Side-chain swaps in a minibinder against a uracil-DNA glycosylase-like protein

The target is a bacterial uracil-DNA glycosylase-like domain-containing protein.

Target sequence: MGHKYEKRGAKRLHKKPSEPEIAACRPWLEAELDLIKPSIIVCLGATAAQALMGKEARVTRIRGQFLPHEAAEYITATIHPSALLRMPEEEKRHEEYRLFVEDLRKVKEKLS

Starting binder sequence: QPPRRYILVPPDGRDDARFLIRREDGRTRVIGYRAEDVARGRRGAPVDLDIAIPPDLSPEERRELRRIYRRMLDILASQ

In silico complex, binder last:
């Protein structure tokens, strides 16, 4: 993708999606949610969280919590699985994988 | 009863795959779709996990990411 988070050329904004990219995705995402009417939205990674919760959304703050949302009874977030691939230390990666699994287990319990 | 649906939203347009987990009357179904399929009103069999995996990963990285996605879906679809 010409965007994102690991490489970029002349613009130097490789850390986060630009405001136009976030805004361009939002209208169709809203239509998708209106059609599906999910009980819980689970955002994987910061970009998804920011698209649905605003630019100030932080996965580290949101994970493990269930917040109200206009398009679903709850919204939550966790890390994107690809983040685990970039952790070089096995012990840290194992712990983050365990936390990721715990986040998902809470999602499953929330619907029970 | 409200619908019992999860939606997993990957980060950007290259990863526009969605996973919908539906729970109804003790049954759980996992449905993979791309965002454009919603616009066409289509539902299908579970999508290949590879649609959610970036193409520039090494074979080892692809296998590991696939395992993580599979584990995620197993957890959400259990029971």
């Amino acid at each position: 993708m010409g965007h994102k988070y690991e490489k970029r050329g002349a613009k130097r904004l490789h850390k986060k999606p630009s405001e136009p990219e976030i805004a361009a995705c939002r209208p169709w995402l809203e239509a998708e949610l209106d059609l599906i009417k999910p009980s819980i939205i689970v955002c994987l990674g910061a970009t998804a969280a920011q698209a649905l919760m605003g630019k100030e959304a932080r996965v580290t703050r949101i994970r493990g919590q269930f917040l109200p949302h206009e398009a679903a009874e709850y919204i939550t977030a966790t890390i994107h699985p690809s983040a685990l691939l970039r952790m070089p230390e096995e012990e840290k990666r194992h712990e983050e994988y365990r936390l990721f699994v715990e986040d998902l287990r809470k999602v499953k319990e929330k619907l029970s | 009863q409200p619908p019992r649906r999860y939606i997993l939203v990957p980060p950007d347009g290259r990863d526009d795959a969605r996973f919908l987990i539906r729970r109804e009357d003790g049954r759980t179904r996992v449905i993979g779709y791309r965002a454009e399929d919603v616009a066409r009103g289509r539902r299908g069999a579970p999508v290949d996990l590879d649609i959610a995996i970036p193409p520039d990963l090494s074979p080892e990285e692809r296998r590991e990411l696939r395992r993580i996605y599979r584990r995620m879906l197993d957890i959400l679809a259990s029971q």

All structures and effects on binding described here are computed predictions, not measurements.

1. Binder Val9, in strand 1, grazes target Val42 and Leu44, while binder Glu36, in helix 1, grazes target Trp28. Can I order Val9→Ile + Glu36→Arg without expecting to lose binding? Result: Yes, predicted binding improves, and this design becomes the current lead. Ile9 keeps the same light contacts and Arg36 makes no stable one, so the contacts neither explain the gain nor assign it to either swap.

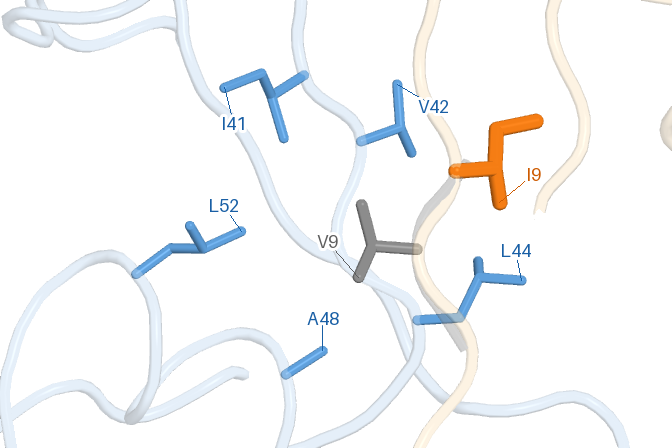
Val9→Ile near target Val42 and Leu44, with the old side chain gray, the new one orange and target residues blue. The close-ups each come from a single predicted structure, whose polar contacts are dashed; the description keeps to bonds found in a majority of the models.

2. In binder strand 1, Leu8 brushes target Val42, and Pro10 brushes target Leu44 and Ala48. If Leu8→Val + Pro10→Ile were made, would predicted binding suffer? Result: No, it improves, and both swaps enter the current lead. Val8 meets target Ile36 and Pro38, Ile10 meets target Ile41 and Ala48, and their backbones hydrogen-bond along target Ile40, Val42 and Leu44. Proline lacks an amide hydrogen, so replacing it may let the strands pair, though this step alone cannot separate the swaps.

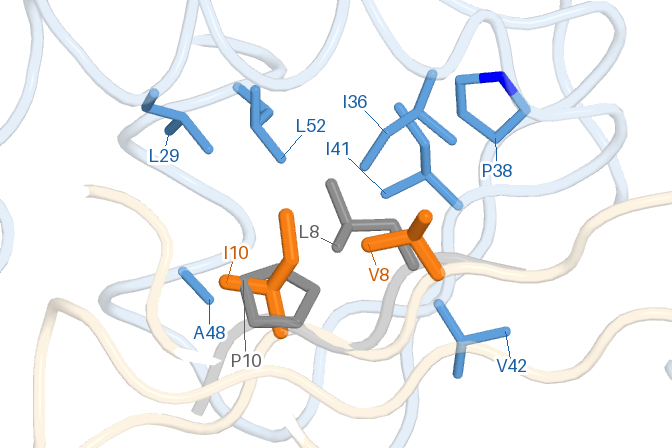
Leu8→Val + Pro10→Ile beside target Ile36, Pro38, Ile41, Val42 and Ala48.

3. Binder Tyr69, in helix 2, hydrogen-bonds to target His80 and rests against Pro81. How does predicted affinity change with Tyr69→Glu? Result: It falls, and the swap is dropped. Glu69 holds no lasting contact with the target. A shorter, charged side chain probably cannot replace a ring that offers both a nonpolar face and a hydroxyl.

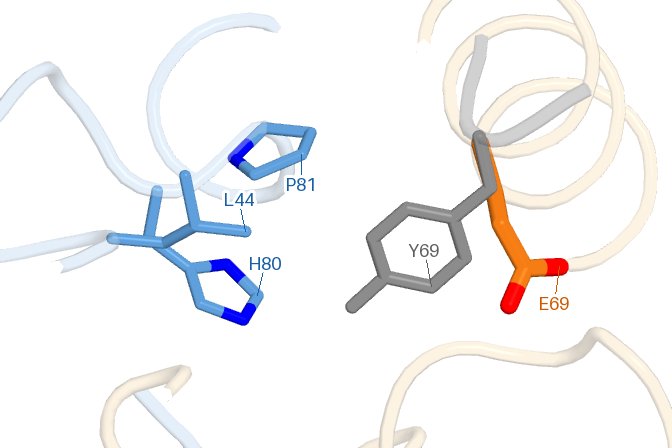
Tyr69→Glu near target Leu44, His80 and Pro81.

4. Binder Leu20, in strand 2, skims target Ile36, and binder Leu65, in helix 2, lies against target His80 and Pro81. Is Leu20→Tyr + Leu65→Phe predicted to be deleterious? Result: Yes, and neither is kept. Tyr20 settles against target Ile36 and Phe65 extends to target Ser82 and Leu85, but binder Tyr69 loses its hydrogen bond to His80. The added bulk may disturb neighbouring contacts, though either ring could be responsible.

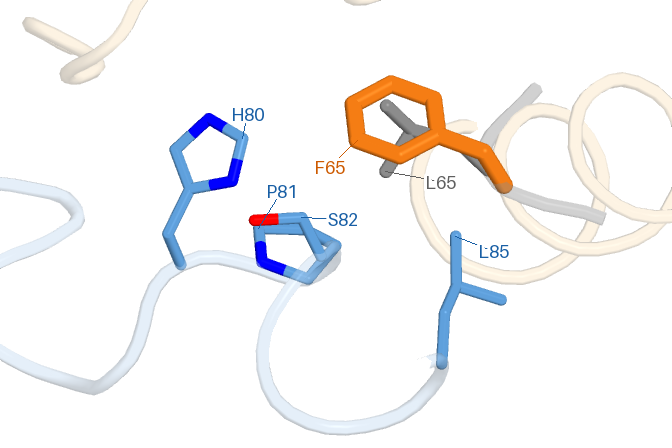
Leu65→Phe beside target His80, Pro81, Ser82 and Leu85.

5. Binder Val8 touches target Ile36 and Pro38, while binder Asp16, in a loop, has no regular partner on the target. Can I order Val8→Thr + Asp16→Glu without expecting to lose binding? Result: No, binding likely drops, so the current lead stands. Thr8 keeps the strand pairing and Pro38 but loses Ile36, and Glu16 remains unengaged. A hydroxyl may suit this nonpolar patch poorly, although the swaps are not tested separately.

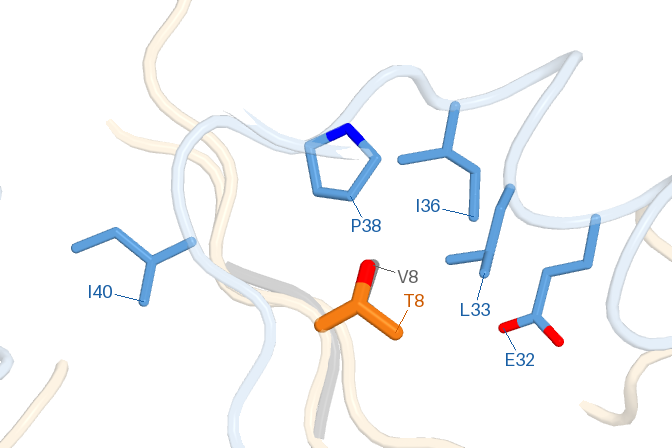
Val8→Thr near target Ile36, Pro38 and Ile40.

6. Binder Val8 sits against target Ile36 and Pro38, its backbone paired with Ile40 and Val42. If Val8→Leu were made, would predicted binding suffer? Result: No, it improves, and Leu8 returns in the current lead. It keeps Pro38 and the pairing but gives up Ile36, which binder Leu20 now covers. Binder Ile10 also reaches target Leu52, and binder Tyr6 hydrogen-bonds to target Ser39, suggesting a better-seated strand. With position 8 restored, Pro10→Ile emerges as the useful swap of step 2.

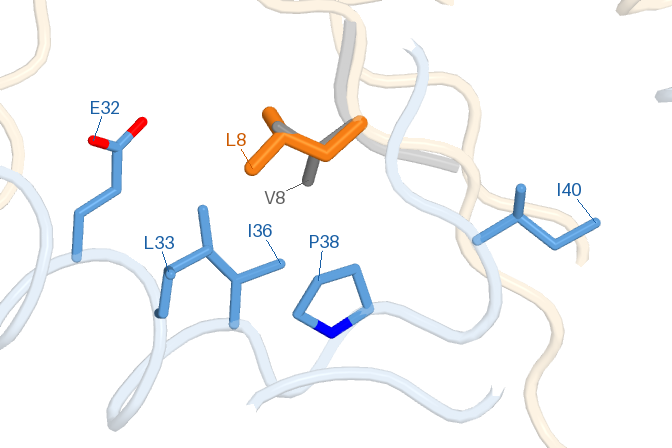
Val8→Leu near target Leu33, Ile36, Pro38 and Ile40.

7. Binder Asp56 lies in a loop, with no persistent target contact. How does predicted affinity change with Asp56→Asn? Result: It holds about steady, and the current lead is unchanged. Asn56 finds no partner either, so the charge here probably matters little.

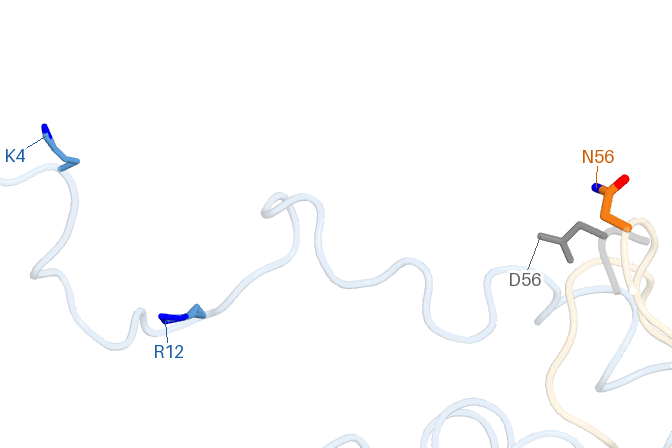
Asp56→Asn with target Lys4 and Arg12.

8. Binder Asp12, in the loop after strand 1, pairs its backbone with target Leu44, touches Gly45, Thr47 and His80, and hydrogen-bonds to the backbone of Ala46, Thr47 and Ala48. Is Asp12→Gln predicted to be deleterious? Result: No, it is roughly neutral, and Asp12 stays. Gln12 only grazes target Ala48. Aspartate suits the exposed amides at the start of a helix, yet losing that network costs little, which the contacts do not explain.

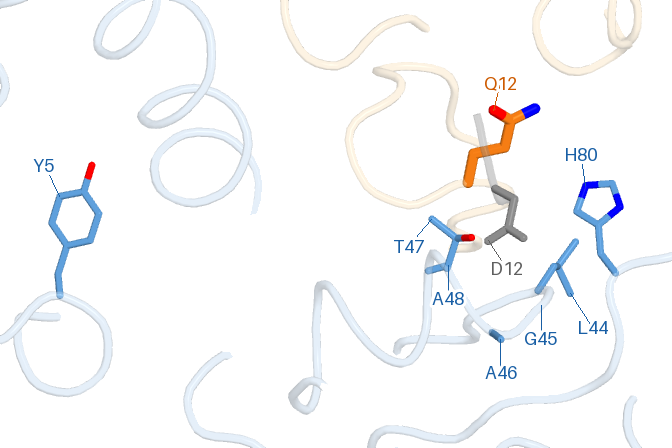
Asp12→Gln beside target Leu44, Gly45, Ala46, Thr47, Ala48 and His80.

9. Binder Ile75, in helix 2, leans on target Val101, Leu104 and Arg105. Can I order Ile75→Tyr without expecting to lose binding? Result: Yes, predicted binding holds about steady, though the swap is not adopted. Tyr75 trades Val101 for target Lys108, while binder Ile68 loses target Tyr97 and Phe100. The gains and losses may cancel.

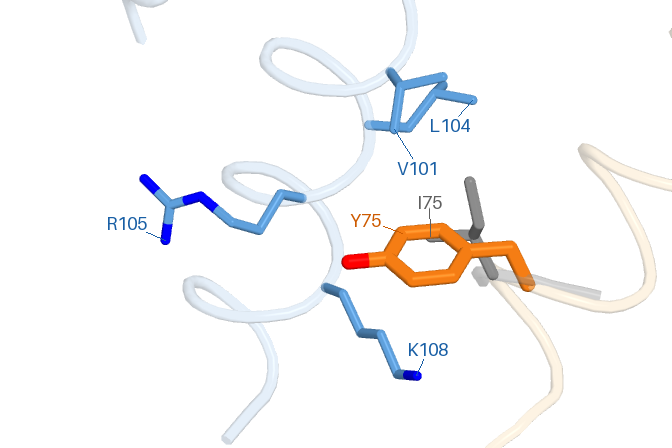
Ile75→Tyr against target Val101, Leu104, Arg105 and Lys108.

10. Binder Leu8 contacts target Pro38 and pairs with Ile40 and Val42. If Leu8→Glu were made, would predicted binding suffer? Result: Yes, so Leu8 stays. The pairing survives, but Glu8 lies close to target Glu32, and binder Ile10 loses target Leu52. Repulsion between like charges, in largely nonpolar surroundings, is the likely cost.

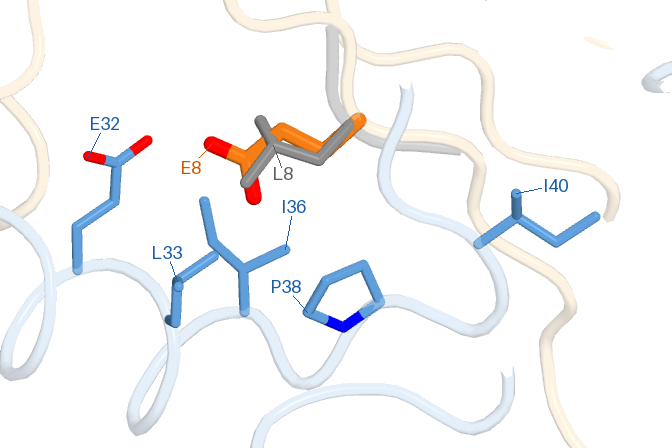
Leu8→Glu near target Glu32, Ile36, Pro38 and Ile40.

11. Binder Ile7, in strand 1, touches target Val107 and Leu111, and binder Leu76, in helix 2, touches target Leu104 and Val107. How does predicted affinity change with Ile7→Leu + Leu76→Trp? Result: It barely moves, and neither is carried forward. Leu7 adds target Ile40 and Val42, while Trp76 adds Val42, Lys108 and a hydrogen bond to the Leu104 backbone. However, binder Ile10 loses target Ile41, and binder Pro11 and Asp12 part from target Leu44, perhaps offsetting the gains.

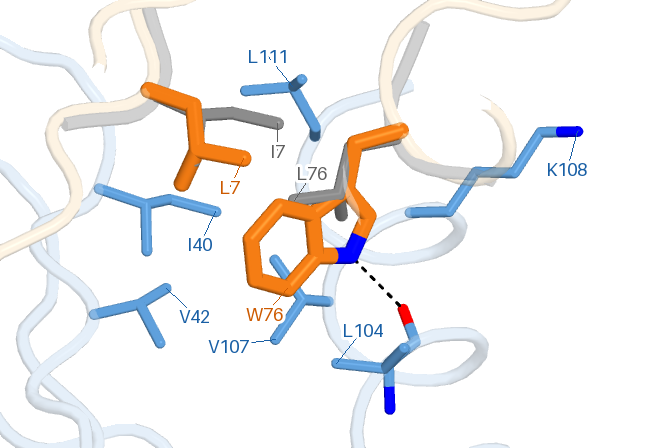
Ile7→Leu + Leu76→Trp among target Ile40, Val42, Leu104, Val107, Lys108 and Leu111.

12. Binder Tyr33, in strand 3, hydrogen-bonds to target Glu32 and covers Ile36, while binder Val38, in helix 1, touches target Leu35. Is Tyr33→Ile + Val38→Thr predicted to be deleterious? Result: Yes, and both are discarded. Ile33 has no firm target contact, and Thr38 only skims target Glu32 and Ile36. Losing the tyrosine's reach and hydroxyl is a plausible cause, but the threonine may contribute.

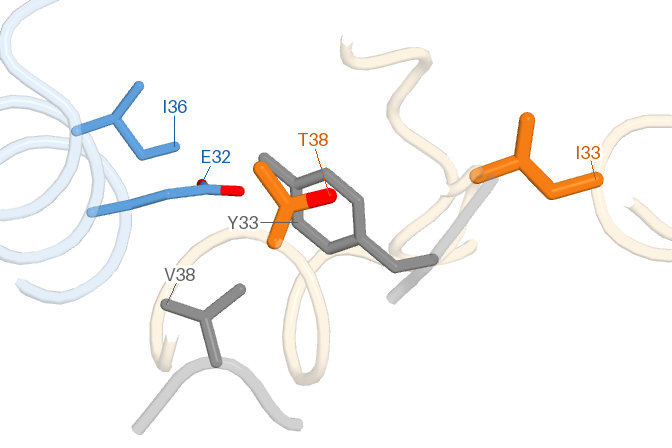
Tyr33→Ile + Val38→Thr near target Glu32 and Ile36, with the old binder overlaid on the new pose.

13. Binder Arg71, in helix 2, sits near the like-charged target Arg105. Can I order Arg71→Tyr without expecting to lose binding? Result: Yes, predicted binding is about the same, and the current lead keeps Arg71. Tyr71 removes the charge conflict and meets target Tyr97 and Val101, but binder Ile68 loses target Phe100, possibly cancelling any benefit.

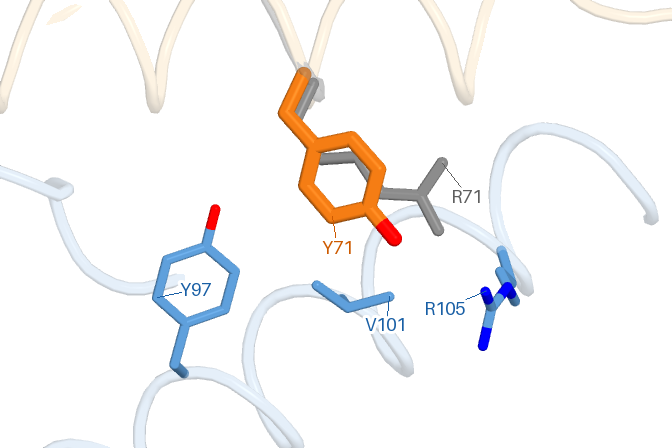
Arg71→Tyr near target Tyr97, Val101 and Arg105.

14. Binder Leu8 rests on target Pro38, while binder Arg14, in a loop, has no settled target contact. If Leu8→Glu + Arg14→Glu were made, would predicted binding suffer? Result: Yes, and the pair is set aside. Glu14 forms a salt bridge with target Arg12, but Glu8 again approaches target Glu32. Step 10 suggests that Glu8 is enough to cause the drop, and the new bridge does not rescue it.

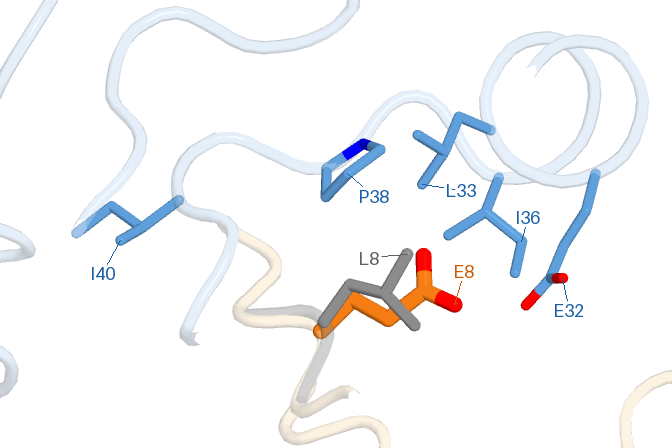
Leu8→Glu beside target Glu32, Leu33, Ile36 and Pro38.

15. Binder Arg14 has no regular partner on the target, and binder Glu64, in helix 2, touches target Leu85. How does predicted affinity change with Arg14→His + Glu64→Ile? Result: It stays about level, leaving the current lead in place. His14 is also unengaged, and Ile64 keeps Leu85. The carbon stem of glutamate may already supply what that contact needs.

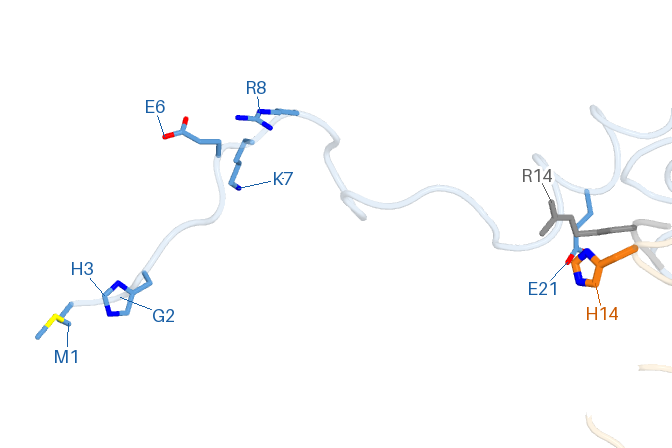
Arg14→His near target His3, Glu6, Lys7, Arg8 and Glu21.

16. Binder Val38 lies against target Leu35. Is Val38→Ala predicted to be deleterious? Result: No, it is about neutral, and Val38 is retained. Ala38 loses that contact and binder Tyr33 loses target Ile36, so both seem dispensable. This points toward Tyr33's hold on target Glu32 as the greater loss in step 12, although Thr38 remains untested alone.

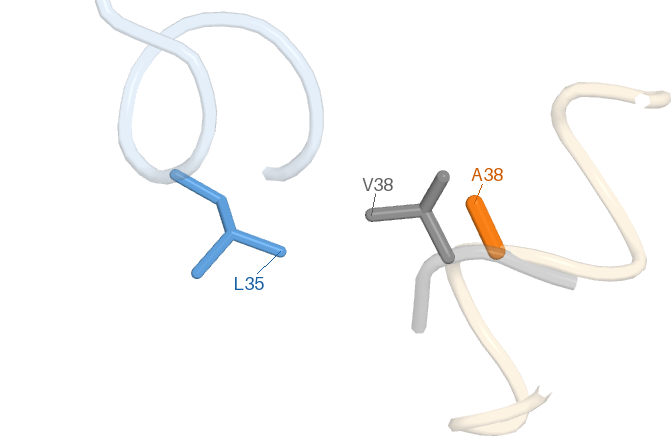
Val38→Ala beside target Leu35.

17. Binder Leu57, in a loop, touches target Leu85, and binder Leu76 nestles against target Leu104 and Val107. Can I order Leu57→Phe + Leu76→Lys without expecting to lose binding? Result: No, binding likely drops, and neither is kept. The binder shifts on the target, with Phe57 now at target Ile36 and Lys76 just reaching target Glu21. A charge may be unwelcome on the nonpolar patch that accepts leucine or tryptophan, but Phe57 could share the blame.

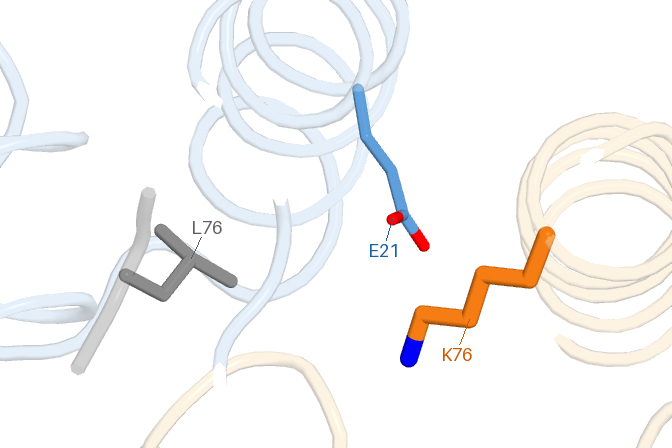
Leu76→Lys near target Glu21, with the old binder overlaid on the new pose.

The best design overall comes from step 6 and carries Val9→Ile + Pro10→Ile + Glu36→Arg. Its predicted binding is far better than that of the starting binder, and its interface is modelled with confidence.

Final binder sequence: QPPRRYILIIPDGRDDARFLIRREDGRTRVIGYRARDVARGRRGAPVDLDIAIPPDLSPEERRELRRIYRRMLDILASQ

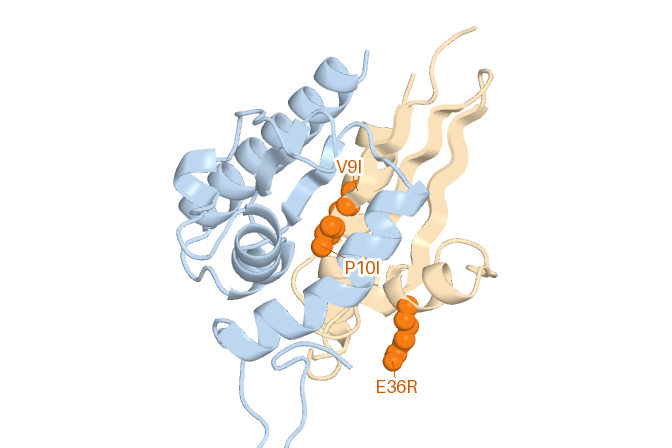
The final complex, with the target pale blue, the binder pale orange and side chains that differ from the start as orange spheres.

The predictions favor a binder whose strand 1 pairs with target Ile40 to Leu44, with leucine at binder position 8 and isoleucine rather than proline at 10. They favor keeping binder Tyr69 at target His80 and Pro81 and, less certainly, binder Tyr33 at target Glu32, which also forms a salt bridge with binder Arg18. In helix 2, nonpolar Leu65, Ile68, Met72, Ile75 and Leu76 cover the target surface around Pro81, Phe100, Leu104 and Val107, where larger rings bring no predicted gain. Binder positions 12, 14, 38, 56, 64 and 71 appear more forgiving. The predictions argue against glutamate at 8 or 69 and, on the weaker evidence of paired swaps, against threonine at 8, lysine at 76 and added bulk at 20 and 65 together.